# Side-chain swaps in an antibody Fv against a bacteriophage protein

The target is a small bacteriophage protein, or possibly one domain of it. Its site combines short strands with loops that expose backbone groups and acidic side chains.

Target sequence: MEVRIKSVNGSSPLPANLQMDVVYKAVRIDANRMKVTCDDGQVITTSISKSGYLGDWGEWEILSEDSQQ

Starting Fv: VH: EVQLLESGGGLVQPGGSLRLSCAASGFTLDTGLMSWVRQAPGKGLEWVSSITLEIGDTYYADSVKGRFTISRDNSKNTLYLQMNSLRAEDTAVYYCARLGLSGGGGGSGGDVWGQGTTVTVSS VL: QAVLTQPASLSASPGASASLTCTLRSGINVGDSQIYWYQQKPGSPPQYLLRYYSDSNKQQGSGVPSRFSGSKDASANAGILLISGLQSEDEADYYCMILRSWRWVFGGGTKLTVL

Computed backbone of the complex, before any changes:
Amino acid sequence: MEVRIKSVNGSSPLPANLQMDVVYKAVRIDANRMKVTCDDGQVITTSISKSGYLGDWGEWEILSEDSQQ
Amino acid sequence: EVQLLESGGGLVQPGGSLRLSCAASGFTLDTGLMSWVRQAPGKGLEWVSSITLEIGDTYYADSVKGRFTISRDNSKNTLYLQMNSLRAEDTAVYYCARLGLSGGGGGSGGDVWGQGTTVTVSS
Amino acid sequence: QAVLTQPASLSASPGASASLTCTLRSGINVGDSQIYWYQQKPGSPPQYLLRYYSDSNKQQGSGVPSRFSGSKDASANAGILLISGLQSEDEADYYCMILRSWRWVFGGGTKLTVL
Repeated sequence: MEVRIKSVNGSSPLPANLQMDVVYKAVRIDANRMKVTCDDGQVITTSISKSGYLGDWGEWEILSEDSQQ
Repeated sequence: EVQLLESGGGLVQPGGSLRLSCAASGFTLDTGLMSWVRQAPGKGLEWVSSITLEIGDTYYADSVKGRFTISRDNSKNTLYLQMNSLRAEDTAVYYCARLGLSGGGGGSGGDVWGQGTTVTVSS
Repeated sequence: QAVLTQPASLSASPGASASLTCTLRSGINVGDSQIYWYQQKPGSPPQYLLRYYSDSNKQQGSGVPSRFSGSKDASANAGILLISGLQSEDEADYYCMILRSWRWVFGGGTKLTVL
């Protein structure tokens, strides 16, 4: 599935391996969590909403979702 | 010490094939990004291909897509570039590179580059 | 429009400073970009110098002198490599790079001459 940063909320800076306007590949873990492969190849486990990687509680948008894998 | 060593370059005719190897030492092929970058004689650096080591997803420059295949063999700690349907414009020094991890400070230091291996595509 | 633009050449005197620019195209914000810098001498592979995201998130390459430093000029939408106290061995080609979706996007390189 493909994801993009929707919003960055809070005062924490965006991690250096994530950029606005970049589409990332992700694998859904459950209704609220996914694994995202960042620019440098590191894999993070993040909430889709209220992500601590996107400021303090930012949000990811899902652009496309494949069948469950 | 982290090191990368390329091999498998040579002289080949247009339409031919070569397989480049990149032997890694000092780290395992388990996380991060490894890439092939080339440089034609007298030209700048051009990205060719990447693999995400944890997931195994592969990416290619438009100029090589469909002709080149990046792969790895973790048991040999080696990255490969299979180059098919070679063209004169593929003539370059090919570097293997490991990108340093940058997201929040964990992991190894900066980027590591090999010495390069030369591919010449000529009649 | 090229993604990253570097001047083709720059000259400076020994002991002076050189400021090498890497301008991102419209639509890519330098503030959100991690800028990688590489040095390449004739006949040698590129050598990693440093990466710069912010003053609190940067990394110097192993063995790279502190007279090499990274910064950004937000008004010019550019990454900056500053080399102070120029030495003759600093004469080289310098490349900037950013990652976009696991792709390495290089600038065209700047040939620095130390006269």

All structures here are predicted, and every outcome comes from a computed assessment of the interface rather than a measurement. Binder residues carry H: or L: for the heavy or light chain, target residues have no prefix, and numbering is sequential along each chain.

Initially, H:L33, H:L99 and H:S102 gather around target D40, while CDR-H2 meets T37 and V43. The light chain reaches A16, Q19, Y24, K25 and T37 through D39.

## Trial 1: L:W102Y

L:W102Y gives a large predicted gain over the start. In CDR-L3, tryptophan lies against Y24, K25, T37 and D39 and hydrogen-bonds to the C38 backbone. Tyrosine gives up C38 and D39, keeps the other packing, and bonds to the K25 and T37 backbones, suggesting that its hydroxyl suits these strands better. Elsewhere, L:Q34 gains a bond to the A16 backbone, and L:D32 now sits near D21. The swap carries forward.

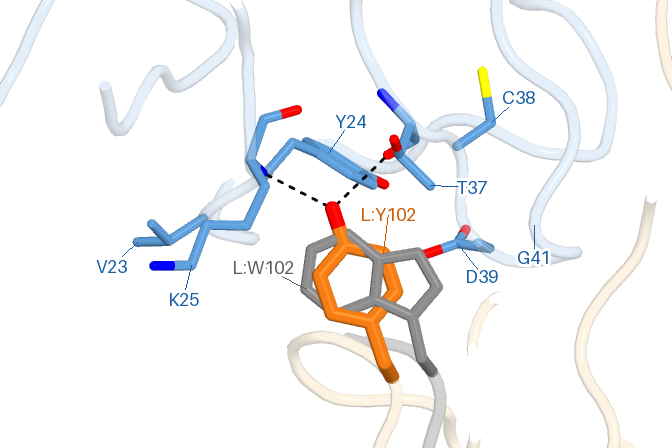
L:W102Y, with the old side chain gray, the new one orange, and target residues including Y24, K25 and T37 blue. In every panel, a dashed line is a polar contact in that particular model; only those that persist from model to model count as bonds in the text.

## Trial 2: L:D32Y

L:D32Y outperforms the running best in silico. The CDR-L1 aspartate touches M20 but puts a negative charge near D21. Tyrosine rests against both residues, plausibly replacing repulsion with useful packing. It joins L:W102Y in the running best.

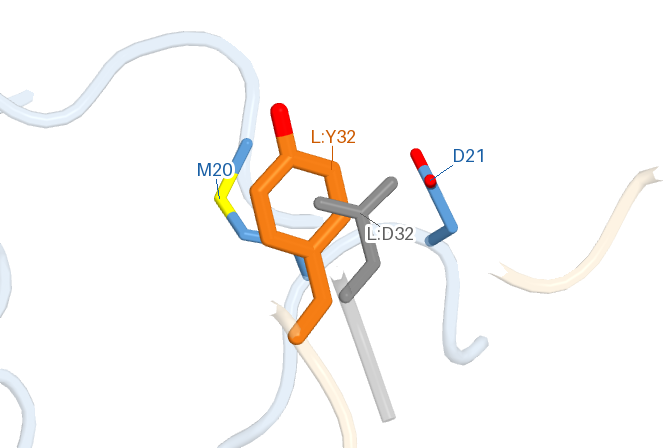
L:D32Y beside target M20 and D21.

## Trial 3: L:Y32N

The calculation disfavors L:Y32N. Asparagine trades the ring's packing against M20 and D21 for contact with Q19 and hydrogen bonds to the target backbone at L18 and M20. Meanwhile, L:Q34 loses its backbone bond to Q19 and L:N57 leaves A16. The new bonds apparently do not repay these costs, so tyrosine stays.

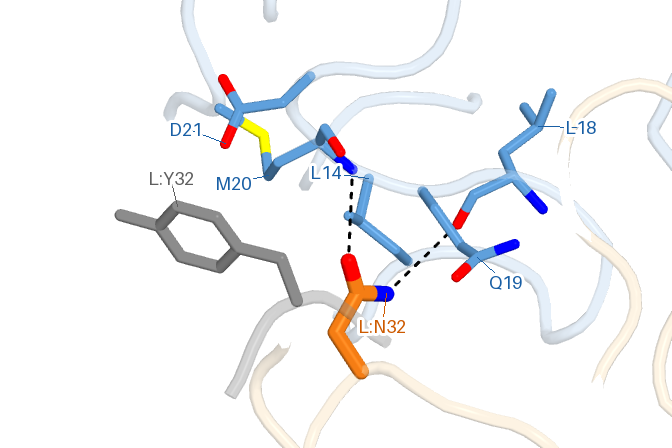
L:Y32N with target L18, Q19, M20 and D21.

## Trial 4: H:Y59D

H:Y59D produces a large predicted loss. This CDR-H2 tyrosine only grazes K25, and aspartate holds no lasting target contact, despite its opposite charge. Some contacts form elsewhere, but H:L33 and H:L101 lose their hold on D40, so the damage may be indirect.

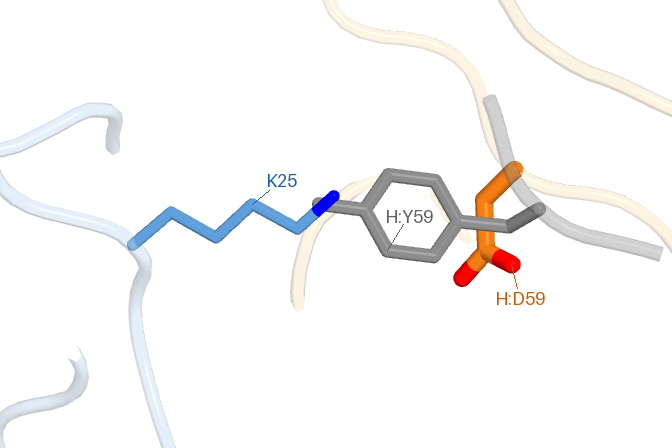
H:Y59D near target K25.

## Trial 5: H:S102G

H:S102G is predicted to be deleterious. This CDR-H3 position bonds to D40 through its backbone with either residue, although L:Y32 loses contact with D21. Glycine may loosen the loop, but the local contacts do not explain the result.

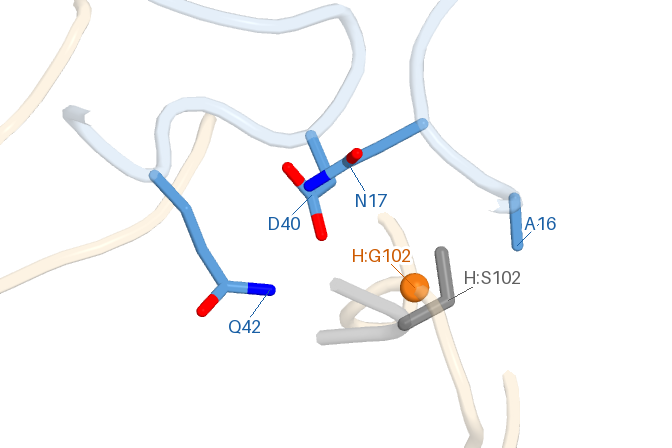
H:S102G among target A16, N17, D40 and Q42.

## Trial 6: H:L33H

H:L33H underperforms in silico. Histidine preserves the CDR-H1 leucine's packing and backbone-to-backbone bond with D40, and adds a bond to the D39 backbone. A cost for burying a more polar side chain is one possible explanation.

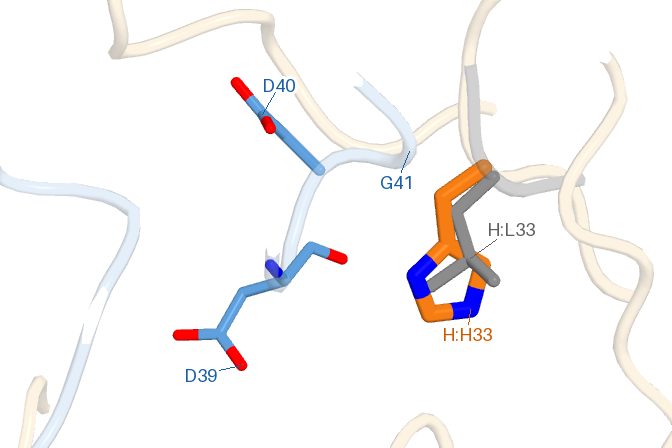
H:L33H beside target D39, D40 and G41.

## Trial 7: H:G100S

H:G100S is strongly disfavored by the calculation. The CDR-H3 glycine has marginal contact with D40, serine makes none consistently, and L:N57 slips off A16. Such small changes leave the size of the loss unexplained.

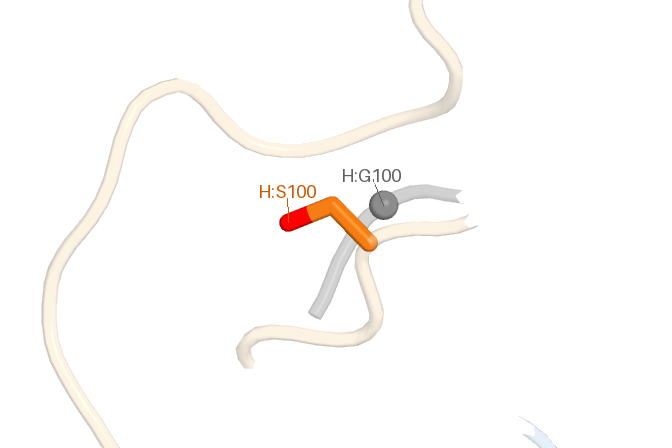
H:G100S, with no target residue near enough to show.

## Trial 8: H:S102K

With H:S102K comes a predicted loss. The backbone bond to D40 disappears, as does the contact between L:N57 and A16, and lysine finds no stable partner. Since glycine also falls short, serine may be better at supporting this loop's shape.

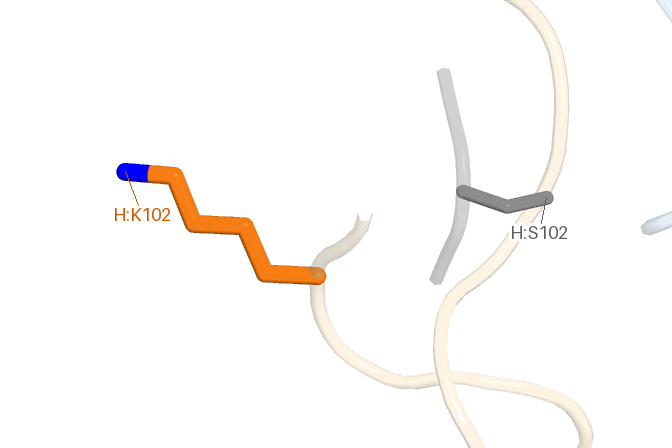
H:S102K, with the old binder overlaid on the new pose and no target residue near enough to show.

## Trial 9: H:G100R

H:G100R underperforms the running best in silico. Glycine skims D40, and arginine only skims D40 and Q42. The backbone bond to D40 shifts from H:S102 to H:L101, which also reaches A16 and N17. The smaller serine fares worse, so glycine's backbone freedom seems a likelier explanation than size alone.

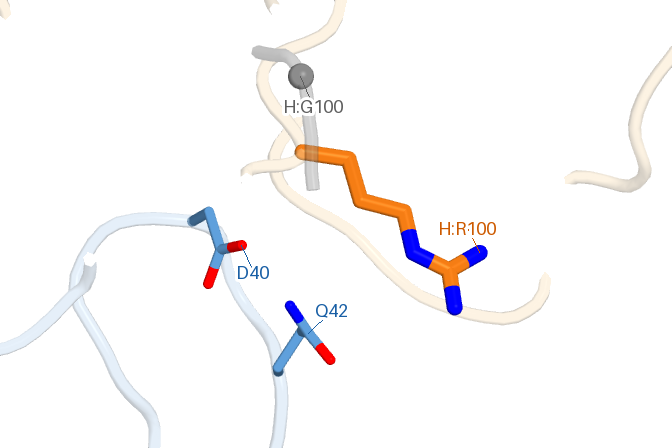
H:G100R near target D40 and Q42.

## Trial 10: L:Q34A

The prediction for L:Q34A is a loss. In CDR-L1, alanine keeps the backbone bond to Q19 and rests against that residue, but cannot reproduce glutamine's bond to the A16 backbone. L:L99 also loses its bond to Q19, and L:R100 its contact with V22. The amide probably helps seat the light chain.

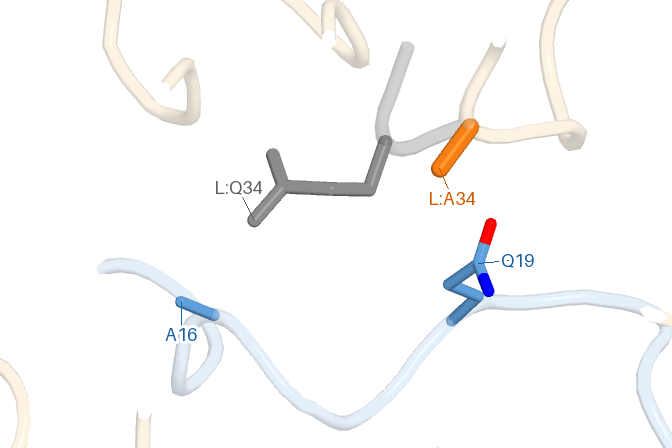
L:Q34A with target A16 and Q19.

## Trial 11: L:S101D

L:S101D is predicted to be strongly deleterious. The CDR-L3 serine hydrogen-bonds to the V23 backbone, whereas aspartate merely brushes V22 and V23. Contacts elsewhere with D40, A16 and V22 also go. If the hydroxyl acts as a donor here, a carboxylate could not replace it.

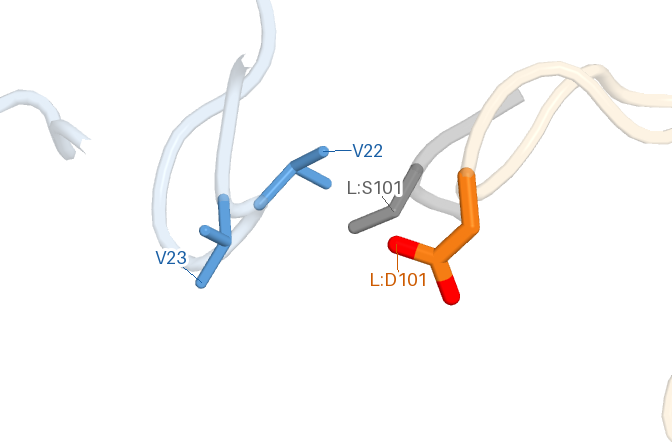
L:S101D beside target V22 and V23.

## Trial 12: L:S33E

A large predicted loss follows L:S33E. The CDR-L1 serine lightly touches Q19, but the glutamate variant cannot be placed reliably on the target, so its contacts are unknown. Extra bulk and negative charge at an acidic site are possible causes.

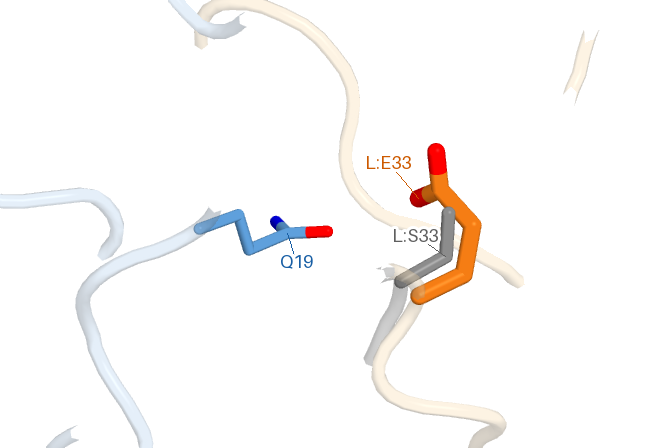
L:S33E with target Q19.

## Trial 13: H:L33K

The calculation strongly disfavors H:L33K. Leucine nestles against D40 and shares a backbone bond with it, while lysine yields no trustworthy binding arrangement. Together with histidine, this suggests that the position prefers a nonpolar side chain, even beside an acid.

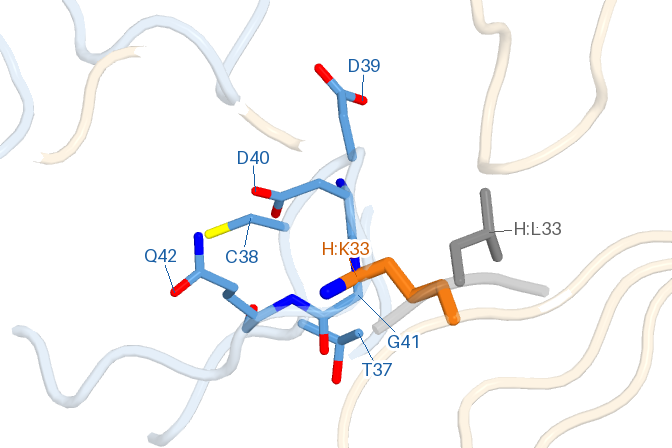
H:L33K overlaid on the earlier design's pose, with target T37 through Q42.

## Trial 14: H:Y59A

H:Y59A underperforms by a wide margin in silico. The faint K25 contact goes, H:L33 again loses its bond with D40, and H:L101 leaves that residue. Alanine and aspartate behave much alike, which points to the missing tyrosine, perhaps a support for neighboring loops, more than to charge.

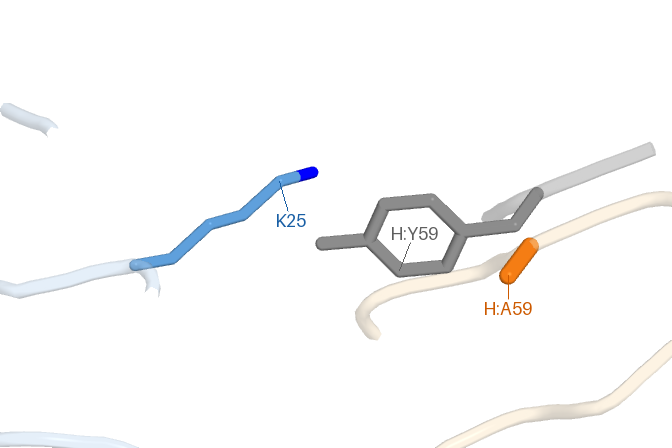
H:Y59A near target K25.

## Trial 15: L:N57W

L:N57W is predicted to be neutral. Either residue at this CDR-L2 position lies against A16. L:Y53 gains contact there, but L:Q34 loses its bonds to A16 and Q19, and L:Y32 leaves D21. These changes may cancel, and the running best keeps asparagine.

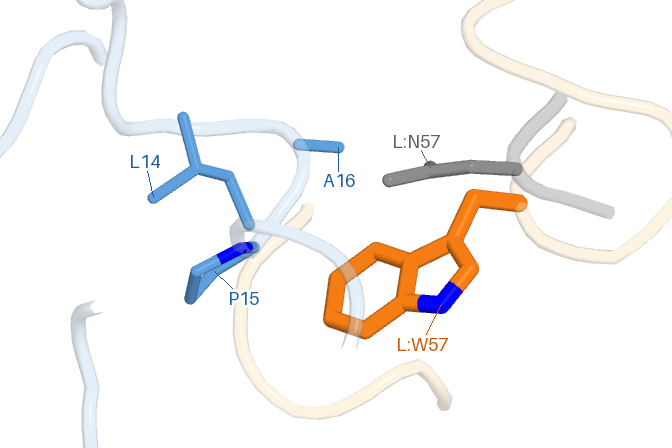
L:N57W alongside target L14, P15 and A16.

## Trial 16: H:E54A

H:E54A is predicted to be beneficial. The CDR-H2 glutamate leans on V43, whereas alanine only just reaches G41 and V43, so packing here does not explain the gain. Removing a negative charge near the loop bearing D39 and D40 may help. The swap is kept.

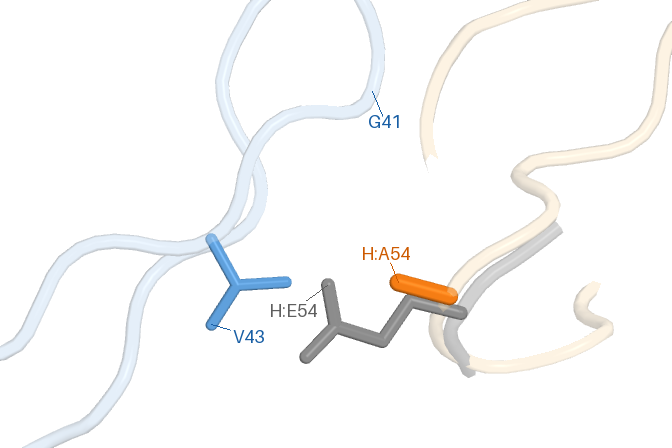
H:E54A near target G41 and V43.

## The final design: L:D32Y/L:W102Y/H:E54A

The best design overall combines these three swaps and shows a large predicted gain over the start, with a confidently modelled interface.

Final Fv: VH: EVQLLESGGGLVQPGGSLRLSCAASGFTLDTGLMSWVRQAPGKGLEWVSSITLAIGDTYYADSVKGRFTISRDNSKNTLYLQMNSLRAEDTAVYYCARLGLSGGGGGSGGDVWGQGTTVTVSS VL: QAVLTQPASLSASPGASASLTCTLRSGINVGYSQIYWYQQKPGSPPQYLLRYYSDSNKQQGSGVPSRFSGSKDASANAGILLISGLQSEDEADYYCMILRSYRWVFGGGTKLTVL

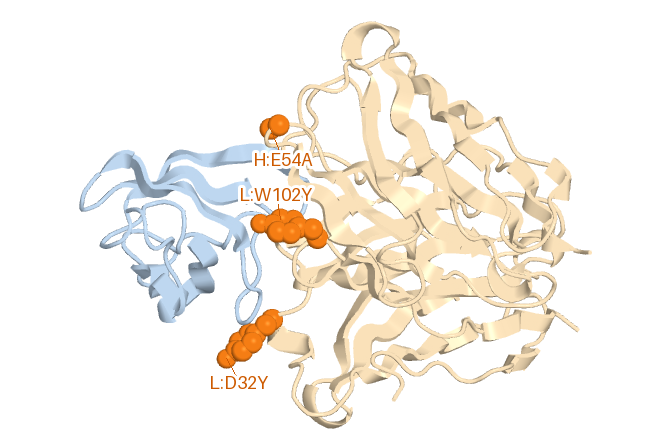
The final complex, with the target pale blue, the binder pale orange, and the side chains of L:D32Y/L:W102Y/H:E54A as orange spheres.

## What this target wants from a binder

On the light chain, the predictions favor neutral side chains that bond to the target's backbone: L:Y102 at K25 and T37, L:S101 at V23, and L:Q34 at A16. They also favor an aromatic L:Y32 against M20 and D21. L:N57 tolerates tryptophan without benefit.

On the heavy chain, the modelled interface centers on D40, surrounded by nonpolar H:L33, H:L99 and H:L101 and bonded to the backbones of H:L33 and H:S102. Leucine and serine beat the alternatives tried at those last two positions. H:G100 and H:Y59 are preferred despite scant target contact, as is a small, uncharged H:A54.

The predictions disfavor acids at L:32, L:33, L:101, H:54 and H:59. They also disfavor the basic residues tried at H:33, H:100 and H:102, so around this acidic loop they reward packing and backbone hydrogen bonds over added positive charge.